# Editing a nanobody against a pyridoxamine 5'-phosphate oxidase N-terminal domain-containing protein

Bacterial target: MDDELPHWTHGTVCILATGGEGPHAIPVSTAVRTSETRIVLALGARRGSLRRLREDPRVALTVLAAGDVAFTAHGTAQVVADPLPGLDGVVGVEINVERVSSHKRPTFSIADGVAWGWADDEARERDAAVRSALLTL

Starting nanobody (both chains numbered sequentially): QVQLVESGGGLVQPGGRLRLSCAASGFTSSIYASQWYRQSPGTERELVAAITISGKYSDYGDSVKGRFTISRDNAKTTVYLEMNSLKPEDTATYYCSALDERGQYWGRGTQVTVSS

Co-folded model of the target and the binder:
């Protein structure tokens, strides 16, 4: 077993990698660590990543964030809610973490993750609803 | 100075009812979501219920669904948790949380004890 699954703050931009007919990666901001071996996240129902992980469940999630957080979690993904409760068009995905690869090196540190924000209160409200639904899974 | 103050906790018998309240003050931005969490000693804090300011979205933890109801009084900036059919496993410190554009805020918590 590689390193333990690190913690990160909610809203951190992570990169979800999926396979299938070739490499595919998207940014996601909804990934939540629910245990040492479990991550849940939300995807729109029409996202190509969702189709790909249904065909080939092997995924990786890379996290670079403040506090010198730098790692990739490797595992298998499955749909665990379609839709997320109360959120039409949004699907809940669970990653069962099988291996964690640290990217930390003594020659650098990660000072910050991606800075971003929601455009308005309606978007913030919907984001809060997505996160609450994920925490019920 | 942002404040969230919980009230309504106490000792109650199994099968009983309680109503928790969370009064919010000192917010300079609009609160767009409110939540109730709970925590027992030796466990991680868990989401019990959540509601958005519009009322469009609400959610409940599986263990409380059908027994607890979250609601808001927008005029008073107060959030409630109606707890029915209480069980010993509902014993915990209950925390109110609110979200505005600056982040997430927490109350100090109120104790709920379900015991005969």
């Amino acid at each position: 077993m590689d390193d333990e699954l690190p913690h990160w703050t909610h809203g951190t931009v992570c990169i979800l990698a999926t396979g299938g007919e070739g490499p595919h990666a998207i940014p996601v901001s909804t990934a939540v660590r629910t245990s040492e071996t479990r991550i849940v996240l939300a995807l729109g129902a029409r996202r190509g990543s969702l189709r790909r992980l249904r065909e080939d469940p092997r995924v990786a999630l890379t996290v670079l964030a403040a506090g010198d957080v730098a790692f990739t979690a490797h595992g298998t993904a499955q749909v665990v809610a379609d839709p997320l409760p109360g959120l039409d068009g949004v699907v809940g995905v669970e990653i069962n973490v099988e291996r964690v690869s640290s990217h930390k090196r003594p020659t650098f540190s990660i000072a910050d993750g991606v800075a971003w924000g929601w455009a308005d209160d309606e978007a913030r409200e919907r984001d809060a609803a997505v996160r609450s639904a994920l925490l019920t899974l | 100075q942002v404040q969230l103050v919980e009230s309504g906790g106490g000792l109650v018998q199994p099968g009983g009812r309680l109503r928790l309240s969370c009064a919010a003050s000192g917010f300079t931005s609009s609160i767009y979501a409110s939540q109730w969490y709970r925590q027992s000693p030796g466990t991680e804090r868990e989401l019990v219920a959540a509601i958005t300011i519009s009322g469009k979205y609400s959610d409940y933890g599986d263990s409380v669904k059908g027994r607890f109801t979250i609601s808001r009084d927008n005029a008073k900036t107060t959030v409630y948790l109606e707890m029915n059919s209480l069980k010993p496993e509902d014993t915990a410190t209950y925390y109110c949380s609110a979200l505005d554009e600056r982040g997430q805020y927490w109350g100090r918590g109120t104790q709920v004890t379900v015991s005969s």

All structures and binding outcomes here are computed, and none has been tested experimentally.

## D59E

The binder's D59, in CDR2, rests against target S132. Could you tell me whether D59E improves predicted affinity?

Result: No, predicted affinity is steady. The longer glutamate also reaches target T136, apparently to little benefit. The parent sequence, meaning the best design so far, stays.

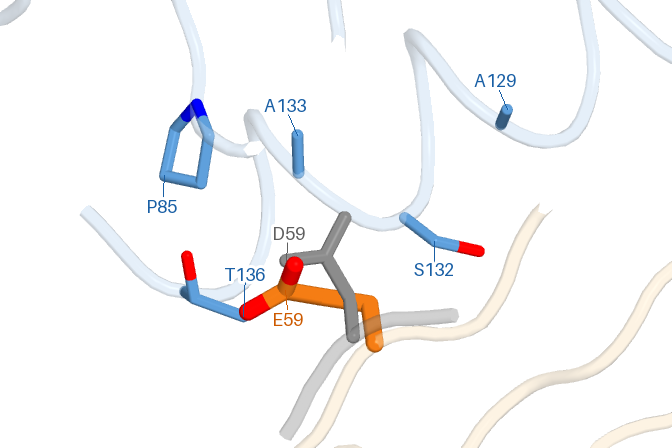
D59E with target P85, A129, S132, A133 and T136; close-ups show the old side chain gray, the new one orange and the target blue. In every panel, a dashed line is a polar contact in that particular model; the discussion ignores those that don't recur across predictions.

## T52Y

Binder T52, in CDR2, lies against target E125. Is T52Y predicted to strengthen or weaken binding?

Result: It is predicted to weaken it greatly. No reliable binding arrangement emerges, perhaps because the ring cannot fit where threonine meets the helix.

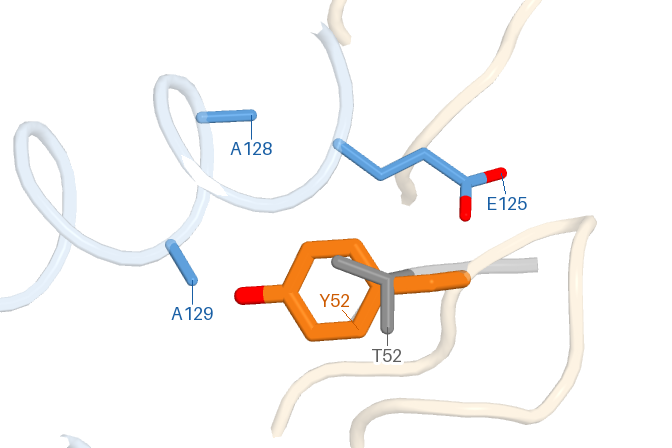
T52Y with target E125, A128 and A129.

## A50T

Binder A50, in CDR2, grazes target S132. Claim: A50T and the parent sequence have about equal predicted affinity. True or false?

Result: False; predicted binding is far worse. The binder cannot be placed with confidence, suggesting little room for a branched side chain.

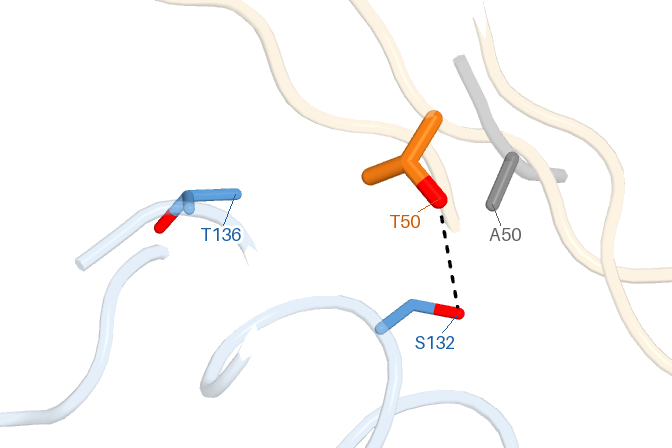
A50T with target S132 and T136.

## E101R

Binder E101, in CDR3, touches target R124 and forms a salt bridge with it. Does E101R improve predicted affinity?

Result: No, it holds steady. Arginine still touches R124 without the salt bridge, so that charge pairing seems to matter little. The parent sequence stays.

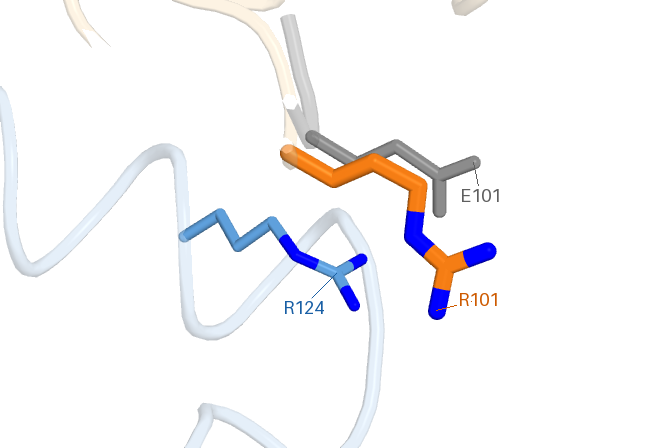
E101R with target R124.

## Q35H

Binder Q35, in CDR1, only brushes target S132. Is Q35H expected to strengthen or weaken binding?

Result: It is expected to strengthen it. Histidine hydrogen-bonds to S132 and meets target L135, and the binder shifts. Binder Y32 leaves target R124 for R131 and a hydrogen bond with H10, while binder A33 meets S132 and binder L47 leaves S132 and L135. The compact ring may anchor this new position. Q35H joins the parent sequence.

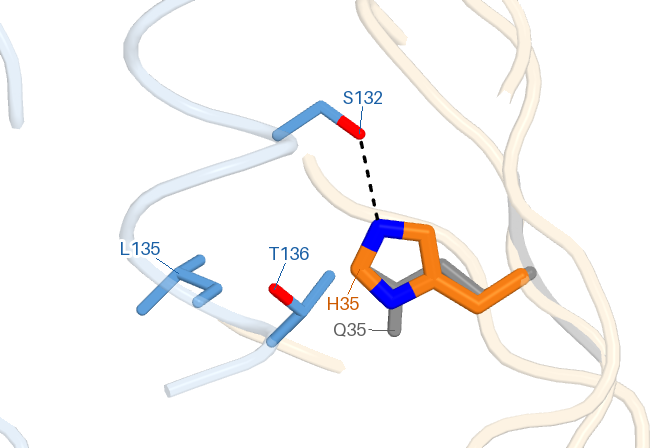
Q35H with target S132, L135 and T136, the two binders superimposed.

## D59R

Binder D59 now makes only glancing contact with target P85. Claim: D59R leaves predicted binding about the same. True or false?

Result: False; the variant is predicted to bind better. Arginine lies against P85 and hydrogen-bonds to target T136, while binder H35 replaces A33 in packing against target S132. Arginine probably helps by combining reach with a hydrogen-bond donor, which the acids lack. D59R is carried forward.

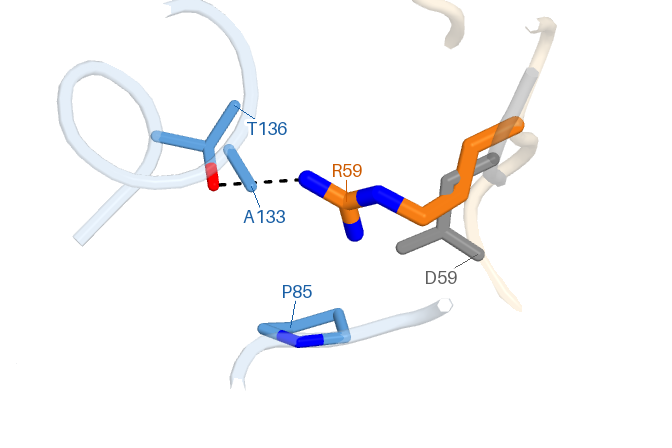
D59R with target P85, A133 and T136.

## H35K

Binder H35 sits against target S132 and hydrogen-bonds to it. Would H35K improve predicted affinity?

Result: No, it drops sharply, and no dependable complex is modelled. Flexible, charged lysine may be a poor substitute for a ring that fits closely against the serine.

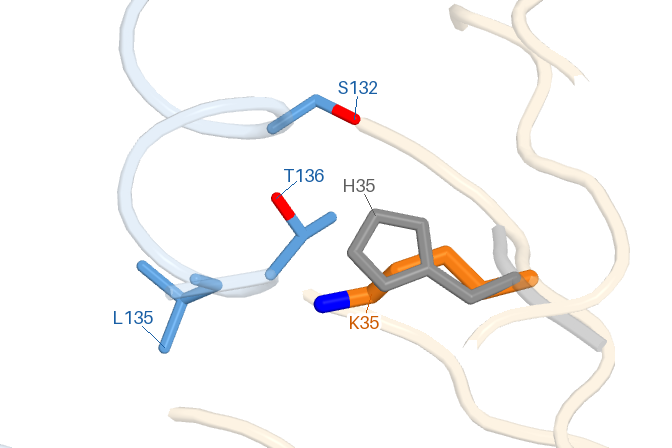
H35K with target S132, L135 and T136, the variant overlaid on the parent's pose.

## D100Q

Binder D100, in CDR3, has a backbone hydrogen bond with target H10. Is D100Q predicted to strengthen or weaken binding?

Result: It is predicted to weaken it greatly. Glutamine keeps no consistent target contact. Binder Y32 moves from target A128 and R131 to R124, and binder T52 engages target E125 as binder S54 loses its packing there. Why this edit unsettles the interface is unclear.

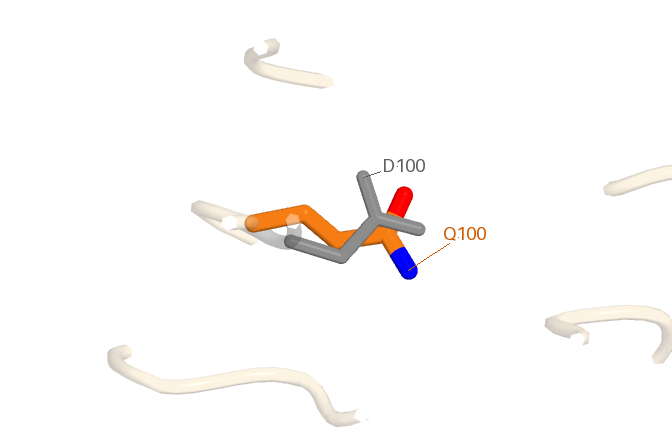
D100Q with the two binders superimposed and no target residue near enough to draw.

## T52D

Binder T52 now nestles against target A128 and A129. Claim: T52D and the parent sequence have similar predicted affinity. True or false?

Result: False; predicted binding is far worse, with no trustworthy pose. A charge probably sits badly against these alanines and near the target's acidic E125.

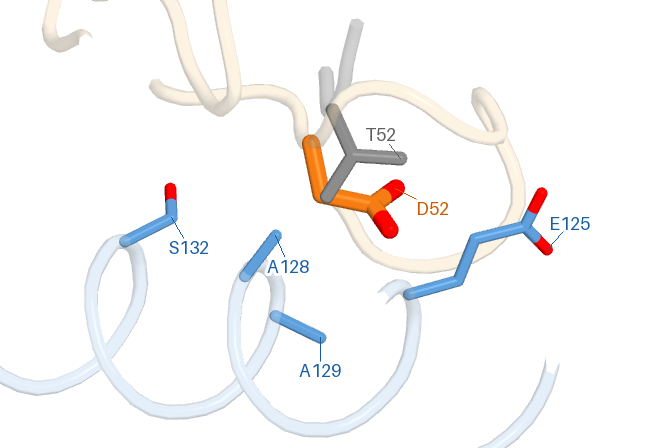
T52D with target E125, A128, A129 and S132.

## Y32W

Binder Y32, in CDR1, hydrogen-bonds to target H10 and lies across A128 and R131. Can you say whether Y32W improves predicted affinity?

Result: No, it falls steeply. Tryptophan keeps only R131. Binder D100 loses its bond with H10 and binder H35 its packing on target S132, although binder T52 and S54 gain hydrogen bonds to target E125. Tyrosine's hydroxyl and narrower ring likely help hold the H10 loop.

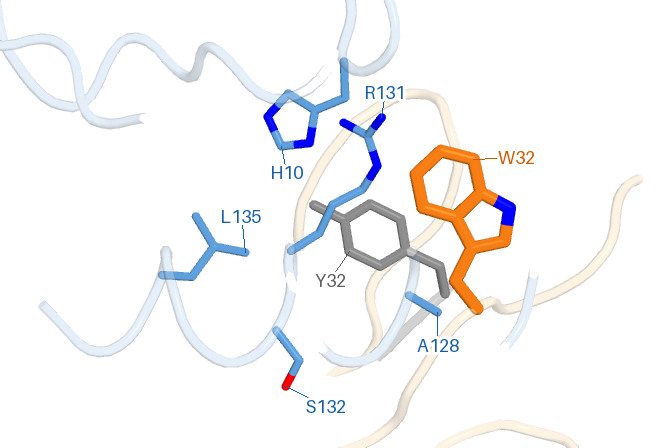
Y32W with target H10, A128, R131, S132 and L135.

## Y57F

Binder Y57, in CDR2, covers target E125, R126 and A129. Is Y57F predicted to strengthen or weaken binding?

Result: Neither; predicted binding stays about the same. Phenylalanine covers the same residues, suggesting that the ring does the work. The parent sequence keeps tyrosine.

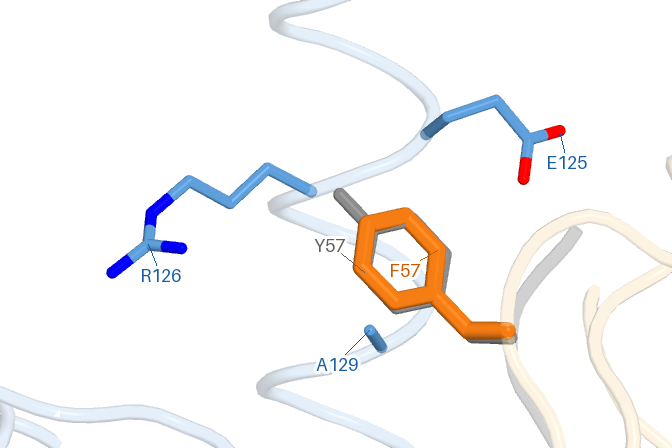
Y57F with target E125, R126 and A129.

## Q104Y

Binder Q104, in CDR3, skims target L135. Claim: Q104Y makes little difference to predicted binding. True or false?

Result: False; the variant is predicted to bind far worse. Tyrosine presses against L135, but binder L99 loses that contact. Binder Y32 trades target R131 for R124, and binder T52 replaces S54 against target E125. The bulky ring may push the binder out of position.

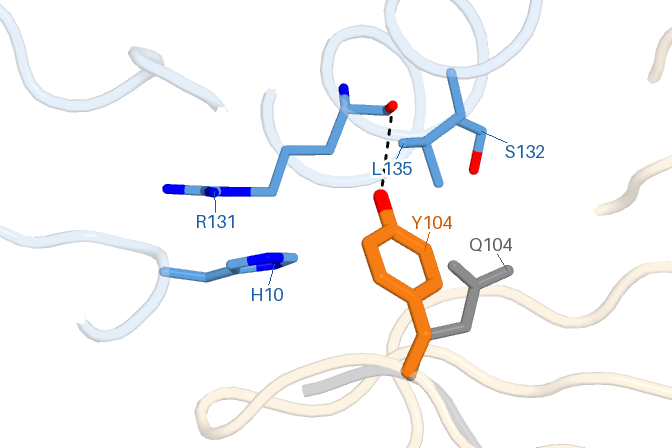
Q104Y with target H10, R131, S132 and L135, the two binders superimposed.

## E101R in the current parent sequence

Binder E101 now touches target T9 and shares a backbone-to-backbone hydrogen bond with H10. Does E101R improve predicted affinity in this setting?

Result: No, it is steady. The T9 contact goes, but the hydrogen bond survives, presumably because it needs no particular side chain. E101 stays.

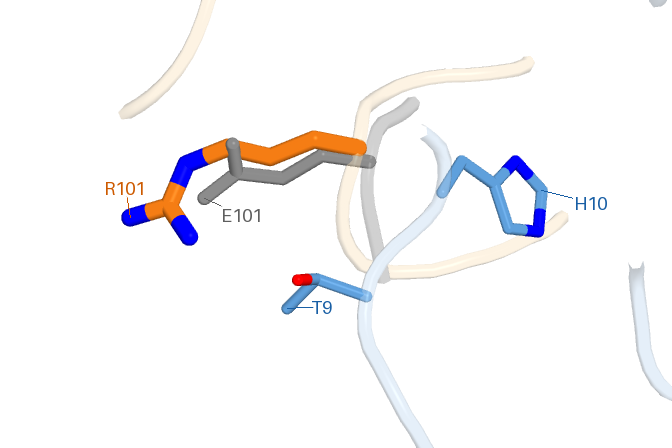
E101R with target T9 and H10.

## D100T

Binder D100 makes its backbone hydrogen bond with target H10. Is D100T expected to strengthen or weaken binding?

Result: Neither; expected binding is about level. Threonine keeps the bond, binder S54 gains one to target E125, and binder L99 meets target S132. A negative charge seems unnecessary here. The parent sequence is unchanged.

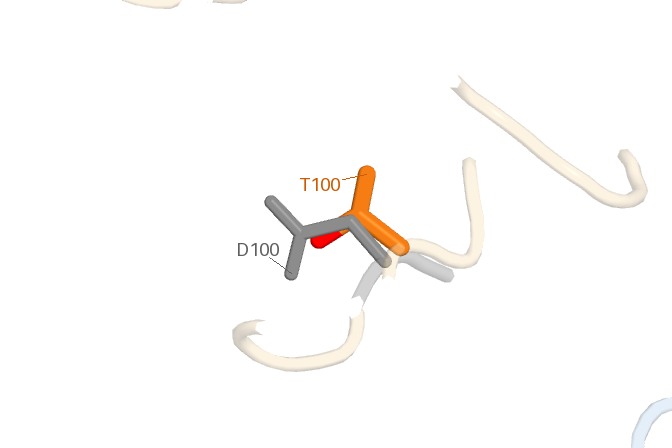
D100T, with no target residue near enough to draw.

## R59T

Binder R59 rests on target P85 and hydrogen-bonds to T136. Claim: R59T matches the parent sequence in predicted binding. True or false?

Result: False; predicted binding is worse. Threonine touches only target S132, where binder H35 loses its packing, though binder S54 gains a hydrogen bond to target E125. Threonine is probably too short to span P85 and T136.

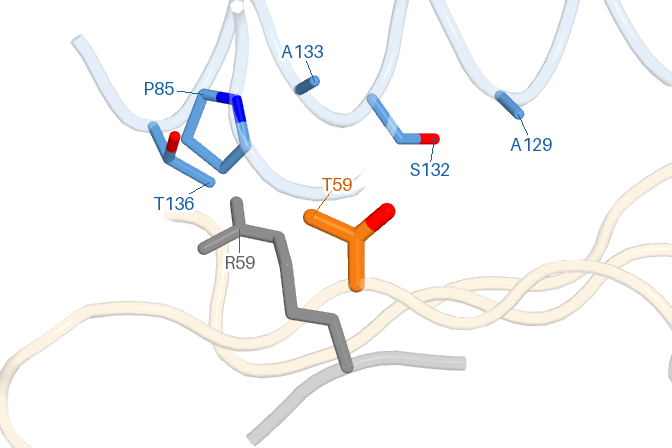
R59T with target P85, A129, S132, A133 and T136.

## S54L

Binder S54, in CDR2, sits against target E125. Could you tell me whether S54L improves predicted affinity?

Result: Yes, predicted affinity improves. Leucine contacts target D121 as well as E125, with a backbone hydrogen bond to the latter. Binder T52 and G55 also gain hydrogen bonds to E125, and binder K56 reaches D121. The larger nonpolar side chain may cover the carbon portions of these acids and settle the loop around E125. S54L joins the parent sequence.

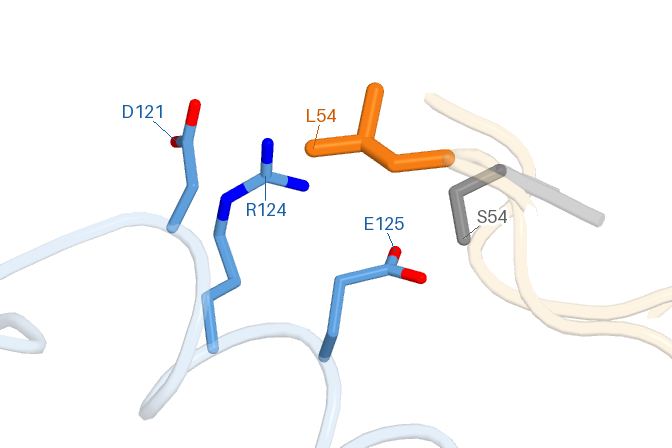
S54L with target D121, R124 and E125.

## T52L

Binder T52 now hydrogen-bonds to target E125 while resting on A128 and A129. Is T52L predicted to strengthen or weaken binding?

Result: It is predicted to weaken it greatly, leaving no credible pose. Leucine is larger and lacks the hydroxyl. Together with tyrosine and aspartate, it suggests that this spot needs a small, uncharged, polar residue.

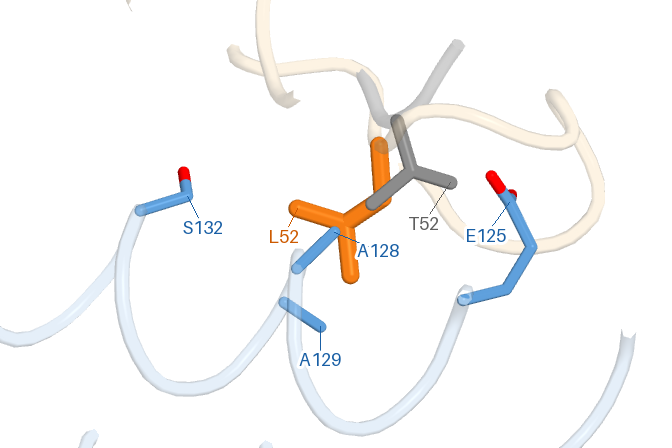
T52L with target E125, A128, A129 and S132, the variant overlaid on the parent's pose.

## D100E

Binder D100 retains its backbone hydrogen bond with target H10. Claim: D100E and the parent sequence have about equal predicted affinity. True or false?

Result: True, about equal in the prediction, so D100 stays. Glutamate preserves the bond. Since both it and neutral threonine are tolerated, neither length nor charge alone explains the glutamine result.

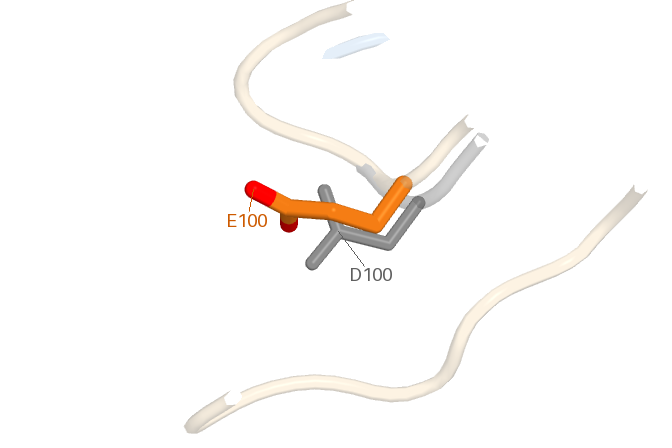
D100E, with no target residue near enough to draw.

## What the predictions favor

The best design carries Q35H, D59R and S54L. Its interface is modelled with confidence, and it is predicted to bind far better than the starting nanobody.

Best design: QVQLVESGGGLVQPGGRLRLSCAASGFTSSIYASHWYRQSPGTERELVAAITILGKYSRYGDSVKGRFTISRDNAKTTVYLEMNSLKPEDTATYYCSALDERGQYWGRGTQVTVSS

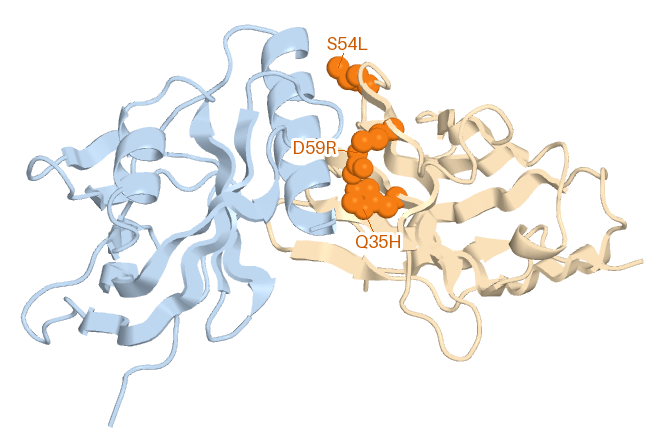
The whole final complex, with the target pale blue, the binder pale orange and side chains that differ from the start as orange spheres.

The predictions favor a binder that follows the target helix from D121 to T136 and holds the loops at H10 and P85. At the acidic end, they favor leucine at binder position 54, threonine at 52 and an aromatic ring at 57. This CDR2 loop surrounds target E125 with hydrogen bonds, while binder K56 forms a salt bridge with target E122.

Farther along, they favor histidine at binder position 35 for target S132, and a long hydrogen-bond donor, arginine, at 59 for target P85 and T136. Binder L99 and framework L47 add nonpolar contact with target L135 and T136, respectively. Target H10 is held by the binder's Y32 and by backbone hydrogen bonds at 100 and 101, where side chains have some freedom.

The edits to avoid add bulk at binder positions 32, 50, 52 or 104, put a charge at 35 or 52, shorten R59, or place glutamine at 100. A new local contact seems worthwhile only when the rest of the interface holds together.